The target was the HD domain of the 5'-deoxynucleotidase HDDC2 from Dictyostelium discoideum.

Target sequence: VSDHMYRMAMMGMCLDKKELIGEDGKEIDKMKIIKMALVHDLGESLVGDFTPHDKITKEEKYQLEKNAIIEITNTLSGEVGKEIFDLWQEYEDCKTNEALLVKDFDKFEMI

Starting minibinder sequence: SEERKRRAIEYIKRRKKRDKRKIKRAKKLYKRYKKKSKNKKKIRRYVRVVLPTMIRVYALELKALDIALRALEAA

Predicted complex (target, then binder):
């Protein structure tokens, strides 16, 4: 659990210069990778334990996670809360090179 | 304290076994994906960035665990 997040952040730390270039030639923000790895599972950790046995659509789960993160980040200073939310949202959107890379790390770190 | 030492050694040995399996699997996946990396950006990312980085991280952890284990056994 926390061991998983630590290892994900270490993968970001150990990226070499050549690896910080996307397949499209764009530069990848190493610090964003590390931060995103730390927060990527935040929504699931907050709501996953509360989910009933019954099926939930992907959209319903996403909204539950999103609402939980908004509630928690509102307890932080505006700048800090916004950064955490923006990183989680970017990870969930899975469109930037940073998000794609963190998703890949998560995929292969799982067994 | 002898019990704590024994528990720590056992924990370290379990972690080393896990890390070795992770490295072995990552190397196997690297070889498999390298054959397939021709026209797929996703697979090129796996081979160029993801799997090599995972191997380096687990190898670093193994080195740290070896140092810790030798220190405990020498004490």
């Amino acid at each position: 659990v926390s061991d998983h997040m630590y290892r994900m952040a270490m993968m970001g730390m150990c990226l070499d210069k050549k690896e910080l270039i996307g397949e499209d030639g764009k530069e990848i923000d190493k610090m964003k990778i590390i931060k995103m790895a730390l927060v990527h599972d935040l929504g699931e950790s907050l709501v996953g334990d509360f989910t009933p046995h019954d099926k939930i659509t992907k959209e319903e789960k996403y909204q539950l996670e999103k609402n939980a993160i908004i509630e928690i980040t509102n307890t932080l200073s505006g700048e800090v809360g916004k950064e955490i939310f923006d990183l989680w949202q970017e990870y969930e959107d899975c469109k930037t090179n940073e998000a794609l890379l963190v998703k890949d790390f998560d995929k292969f770190e799982m067994i | 304290s002898e019990e704590r030492k024994r528990r720590a050694i056992e924990y370290i040995k379990r972690r080393k076994k896990r890390d070795k399996r992770k490295i072995k699997r990552a190397k196997k996946l690297y070889k498999r994906y390298k054959k397939k990396s021709k026209n797929k950006k996703k697979i090129r990312r796996y081979v160029r960035v993801v799997l090599p980085t995972m191997i380096r991280v687990y190898a670093l952890e193994l080195k740290a665990l070896d140092i810790a284990l030798r220190a405990l056994e020498a004490a």

All structures and binding outcomes here were computed, and experiments might show something different.

## Step 1: Position 45

Binder arginine 45 was changed to phenylalanine. The complex was predicted to bind less tightly than the running best, here the starting design. In the binder's second helix, Arg45 had rested against target Leu101 and formed a salt bridge with Asp104. Phenylalanine touched target Glu23, Ile28 and Leu101, but this apparently could not make up for the lost charge pair. Arginine was retained.

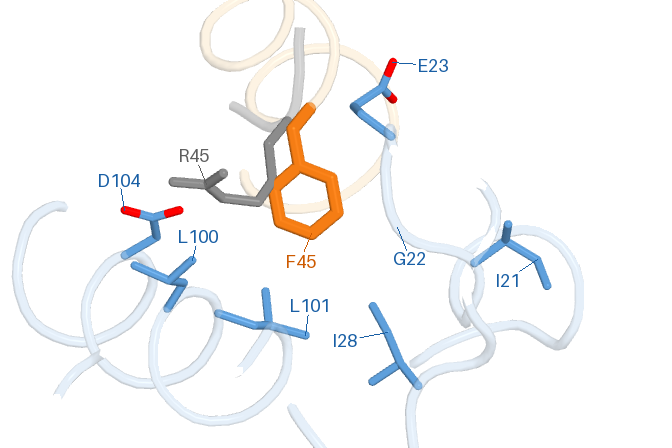
Arginine 45 (gray) to phenylalanine (orange), with target residues in blue, including Glu23, Ile28, Leu101 and Asp104. Here and below, any dashes link polar atoms that lie close in one sampled model; the text follows the consensus of the predictions, so the two can differ.

## Step 2: Positions 45 and 54

Changing arginine 45 to histidine and methionine 54 to phenylalanine left a weaker predicted binder, which was set aside. His45 offered target Asp104 a hydrogen bond in place of the salt bridge. Phe54, also in the second helix, kept methionine's contacts with target Met11 and Phe108 and added Glu109 and Ile111. The missing salt bridge was again a plausible cause, although the substitutions were not separated.

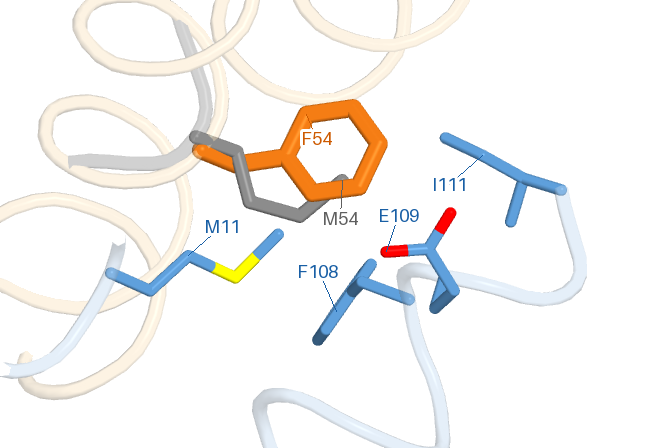
Methionine 54 to phenylalanine, with target Met11, Phe108, Glu109 and Ile111.

## Step 3: Positions 45, 51 and 57

With arginine 45 changed to proline, leucine 51 to tyrosine and valine 57 to isoleucine, interaction was predicted to be strongly disfavoured, and none was kept. Leu51 had touched target Phe108, while Val57 had covered target Met10, Met11 and Cys14. The variant could not be placed reliably on the target. Proline cannot form a salt bridge and tends to disrupt helices, making it a reasonable but unproven suspect.

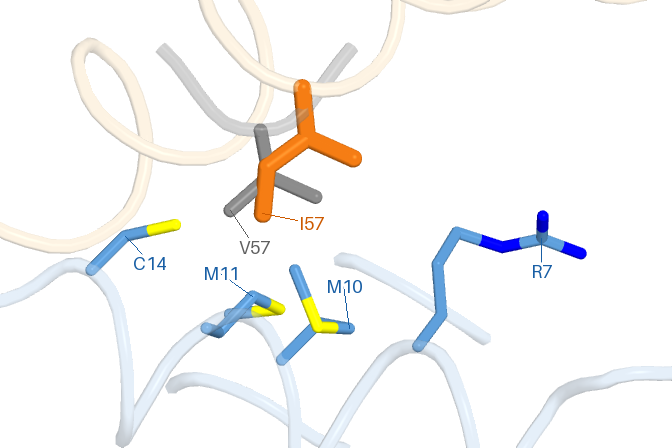
Valine 57 to isoleucine, with target Arg7, Met10, Met11 and Cys14.

## Step 4: Position 18

In the arginine 18 to glycine variant, predicted recognition of the target was intact. Arg18, in the first helix, had paired with target Asp3 but also lain near the like charge of target Arg7. Glycine did neither, and binder Asp19 gained a salt bridge to Arg7, so losses and gains may have cancelled. The running best stood.

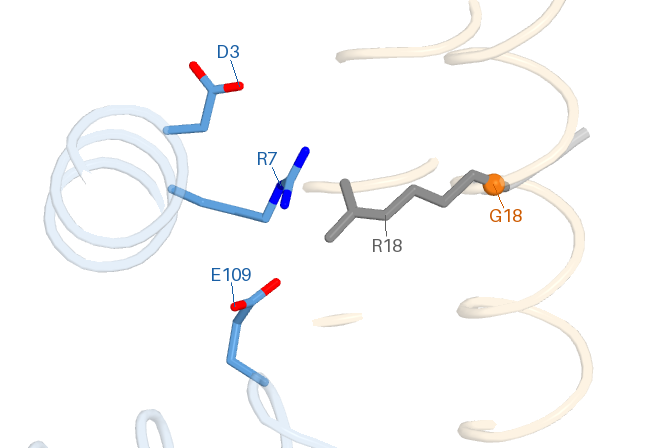
Arginine 18 to glycine, with target Asp3, Arg7 and Glu109.

## Step 5: Positions 44 and 52

Arginine 44 was changed to tyrosine and proline 52 to lysine. The complex was predicted to bind far less tightly, and both substitutions were dropped. Arg44 had formed a salt bridge with target Glu23, whereas Pro52 had only grazed target Glu19. No dependable bound structure emerged, so neither the lost charge pair nor an altered shape of the second helix could be singled out.

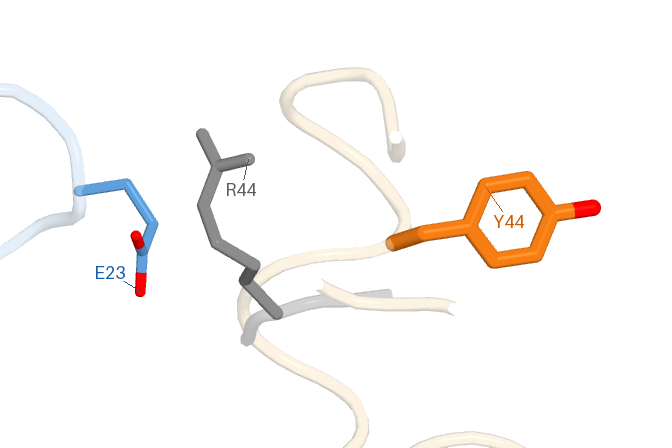
Arginine 44 to tyrosine near target Glu23, with the variant superimposed on the earlier design's pose.

## Step 6: Positions 15 and 54

Changing arginine 15 to alanine and methionine 54 to isoleucine left a binder predicted to be about equally good. Alanine removed a positive charge near target Arg7, and Ile54 added target Phe105 to the existing contacts with Met11 and Phe108. Binder Arg18, however, lost its salt bridge to target Asp3, perhaps offsetting any gain. The variant was not adopted.

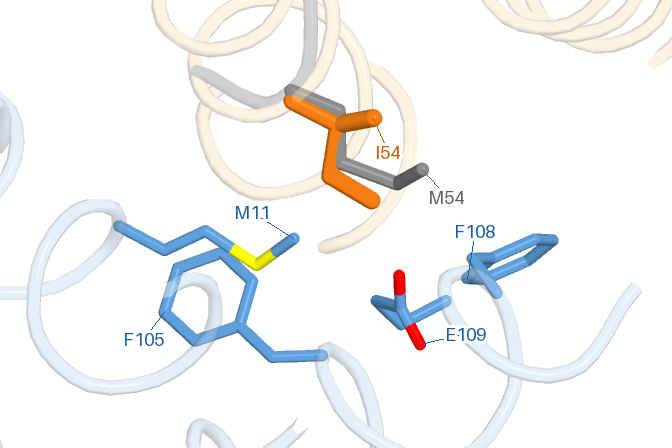
Methionine 54 to isoleucine, with target Met11, Phe105 and Phe108.

## Step 7: Position 46

With tyrosine 46 changed to asparagine, interaction was predicted to be disfavoured. Tyrosine had lain against target Asp104 and Phe108 and hydrogen-bonded to Lys107. Asparagine kept only the Phe108 contact, probably because it was too short to span these residues. Tyrosine stayed.

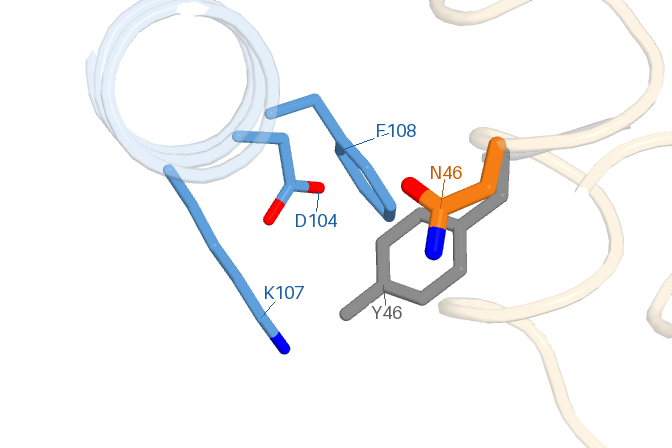
Tyrosine 46 to asparagine, with target Asp104, Lys107 and Phe108.

## Step 8: Position 42

In the lysine 42 to alanine variant, modelled recognition was essentially unchanged. Neither side chain made lasting contact with the target from this site early in the second helix, which probably explained the tolerance. Lysine remained.

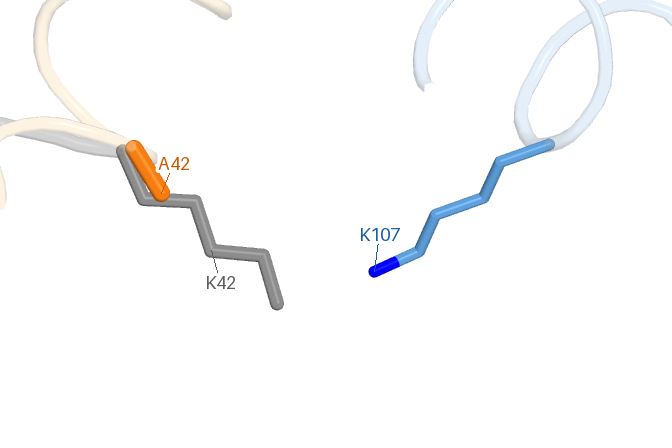
Lysine 42 to alanine, with target Lys107.

## Step 9: Position 53

Threonine 53 was changed to valine, and the complex was predicted to bind more tightly than the running best. Threonine had sat among target Met11, Cys14, Leu15 and Phe105 while hydrogen-bonding to Glu19. Valine, similar in shape but with a methyl in place of the hydroxyl, kept the packing and gave up the hydrogen bond. This suggested that matching the nonpolar surroundings mattered more than that bond. Val53 was carried forward.

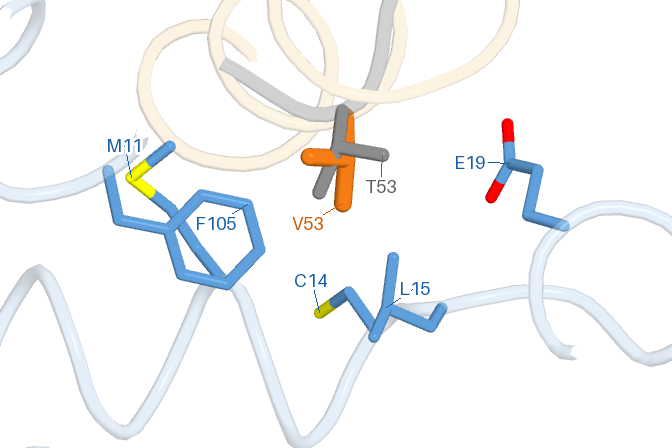
Threonine 53 to valine, with target Met11, Cys14, Leu15, Glu19 and Phe105.

## Step 10: Positions 25, 54 and 73

Changing arginine 25 to leucine, methionine 54 to isoleucine and glutamate 73 to lysine left a weaker predicted binder, which was discarded. Leu25 kept arginine's contact with target Ile111 and added Phe108, Ile54 again reached target Phe105, and position 73 stayed off the interface. Along the binder's first helix, Lys22 and Ala26 gained contact with target Phe108 while Leu29 and Tyr33 lost it, and Arg18 parted from target Asp3. These mixed changes did not clearly explain the decline.

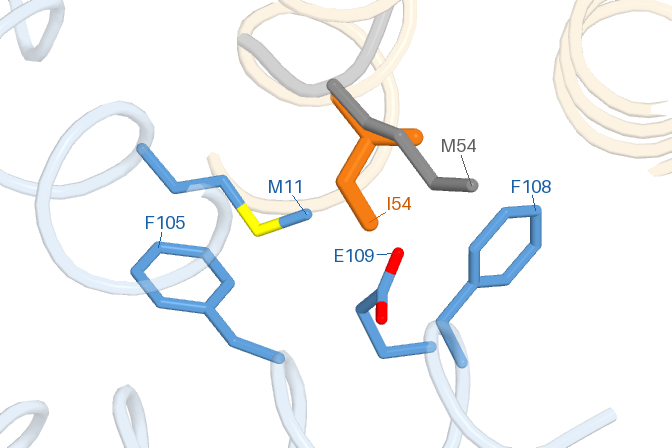
Methionine 54 to isoleucine, with target Met11, Phe105, Phe108 and Glu109.

## Step 11: Positions 53 and 54

With valine 53 changed to leucine and methionine 54 to tyrosine, interaction was predicted to be disfavoured. Leu53 touched the same residues as valine, and Tyr54 added target Ile111. Elsewhere, binder Lys22, Arg48 and Val49 lost interactions with target Glu109, Glu23 and Leu101, respectively. The added bulk may have shifted the binder, and neither substitution was kept.

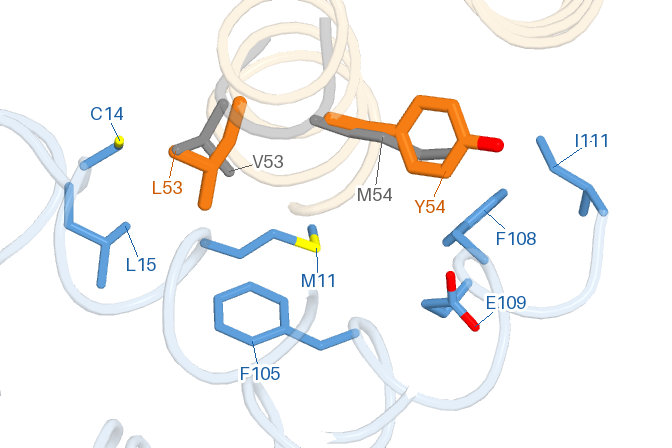
Valine 53 to leucine and methionine 54 to tyrosine, with target Met11, Cys14, Leu15, Phe105, Phe108 and Ile111.

## Step 12: Positions 48, 56 and 58

In the variant changing arginine 48 to serine, arginine 56 to asparagine and tyrosine 58 to tryptophan, predicted recognition was far poorer. Arg48 had engaged target Glu23 and the backbone of Lys18 and Ile21. Arg56 had engaged target Asp16, Glu19 and the Cys14 backbone, while Tyr58 had touched target Arg7 and hydrogen-bonded to Glu109. Short, neutral replacements probably could not sustain the arginines' networks, but without a trustworthy structure the cause remained uncertain. The running best stood.

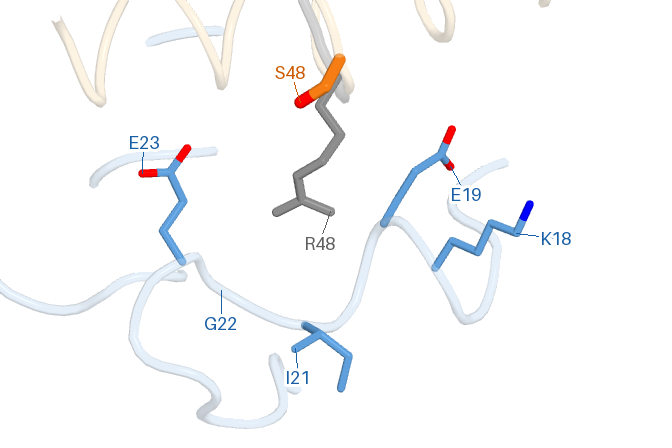
Arginine 48 to serine, with target Lys18, Ile21 and Glu23.

## Step 13: Positions 50 and 58

Valine 50 was changed to phenylalanine and tyrosine 58 to arginine. The complex was predicted to bind far less tightly, and its geometry was uncertain. Val50 had fitted against target Asp104, Phe105 and Phe108, where a ring may have been too large. Arg58 may also have been repelled by target Arg7. Both substitutions were dropped.

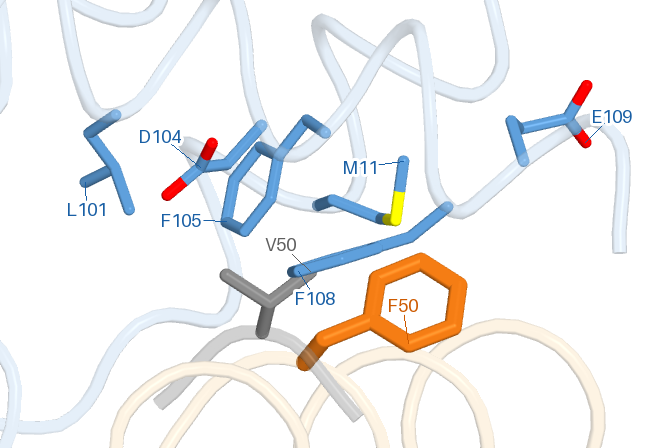
Valine 50 to phenylalanine, with target Asp104, Phe105 and Phe108.

## Step 14: Positions 49, 50 and 54

Changing valine 49 to isoleucine, valine 50 to threonine and methionine 54 to isoleucine left a stronger predicted binder, and all three were carried forward. Ile49 retained contacts with target Glu19 and Leu101. Thr50 preserved valine's packing and added a hydrogen bond to target Asp104, while Ile54 reached target Phe105. Binder Arg18 and Arg48 lost salt bridges in this model. Because earlier Ile54 variants had brought no gain, the other substitutions or the combination probably mattered.

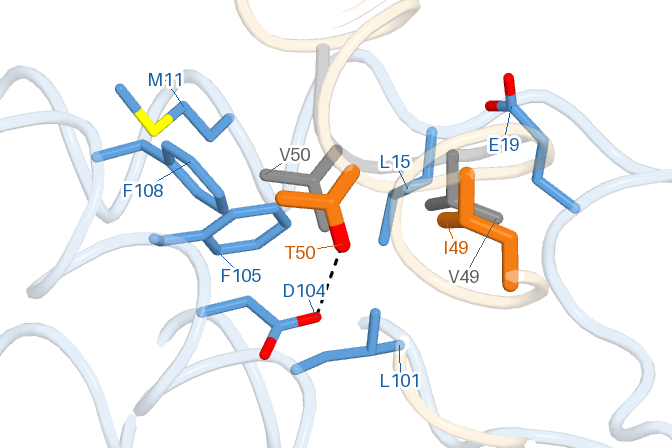
Valine 50 to threonine and valine 49 to isoleucine, with target Glu19, Leu101, Asp104, Phe105 and Phe108.

## Step 15: Positions 18 and 25

With arginine 18 changed to histidine and arginine 25 to leucine, interaction was predicted to be favoured, and both entered the running best. Position 18 made no persistent contact before or after. Leu25 added target Phe108 to its Ile111 contact, and binder Lys22 and Ala26 also met Phe108 as Tyr33 left it. Nonpolar cover for this ring plausibly helped. However, Leu25 had made the same contacts in the poorer variant of step 10, so any benefit seemed to depend on the accompanying residues.

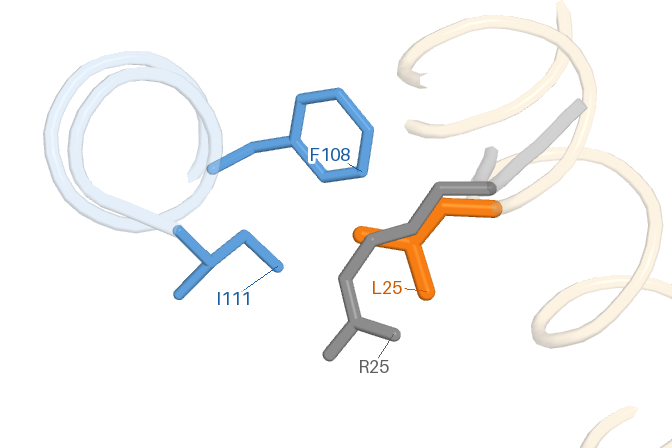
Arginine 25 to leucine, with target Phe108 and Ile111.

## Step 16: Positions 25, 26 and 36

In the variant changing leucine 25 to lysine, alanine 26 to methionine and lysine 36 to methionine, predicted recognition was intact. Lys25 lost target Phe108 but kept Ile111, while Met26 touched both, where alanine had reached only Phe108. One neighbour may thus have compensated for the other. Position 36 remained off the interface, and binder Thr50 lost its hydrogen bond to target Asp104 without evident net cost. The running best was unchanged.

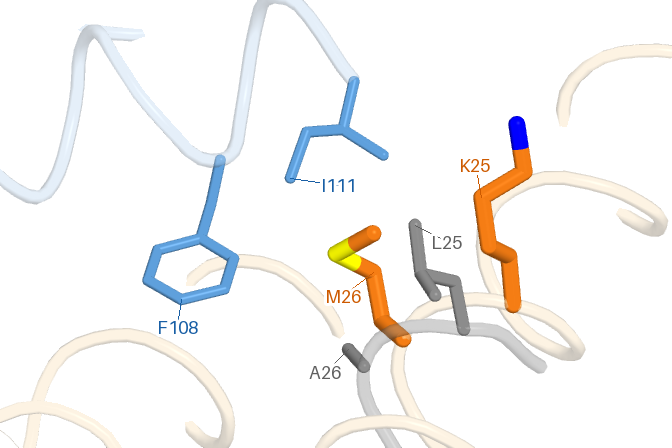
Leucine 25 to lysine and alanine 26 to methionine, with target Phe108 and Ile111.

## Step 17: Position 41

Lysine 41 was changed to alanine, and the complex was predicted to bind about as tightly as the running best. Lysine had only brushed target Glu23 and Asp24, and alanine still grazed Glu23, so there was apparently little to lose. The substitution was not adopted.

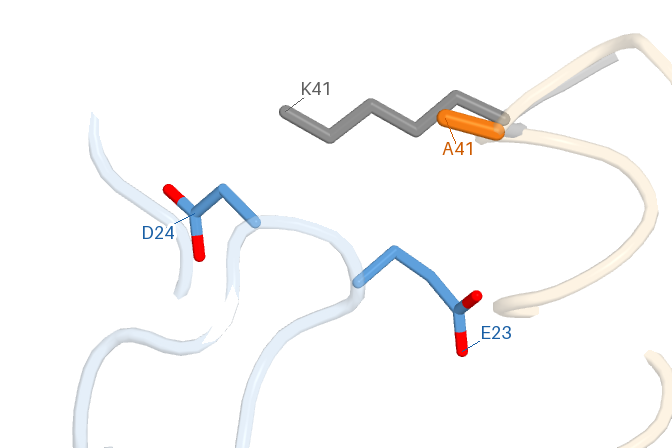
Lysine 41 to alanine, with target Glu23 and Asp24.

## What the predictions favoured

The best design came from step 15 and was predicted to bind far better than the start, with a confidently modelled interface. It carried His18, Leu25, Ile49, Thr50, Val53 and Ile54.

Final sequence: SEERKRRAIEYIKRRKKHDKRKIKLAKKLYKRYKKKSKNKKKIRRYVRITLPVIIRVYALELKALDIALRALEAA

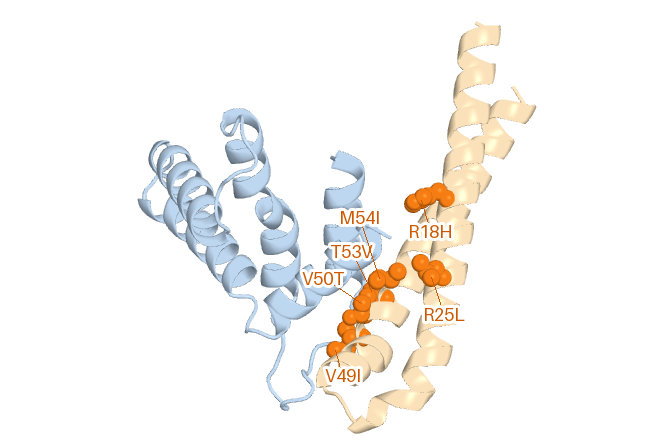
The final complex, with the target in pale blue, the binder in pale orange and the side chains that differ from the start as orange spheres.

The predictions favoured compact, branched side chains at binder positions 49, 50, 53, 54 and 57, facing the largely nonpolar surface around target Met11, Cys14, Leu101, Phe105 and Phe108. Valine at 53 was the only gain traced to a single substitution, while threonine suited position 50 beside target Asp104. In the first helix, nonpolar residues at 25, 26 and 29 covered target Phe108, and Lys22 hydrogen-bonded to the nearby backbone.

Around this core, the favoured designs kept arginines at 44, 45, 48 and 56 opposite the target's acidic residues, tyrosines at 46 and 58, and Glu61 opposite target Arg7. Binder positions 18, 41 and 42 tolerated small side chains. The predictions argued against removing the charge at 45 or shortening Tyr46. With less certainty, because those substitutions came in groups, they also argued against aromatic bulk at 50 or 54, proline at 45, and replacing Tyr58 or the arginines at 44, 48 and 56.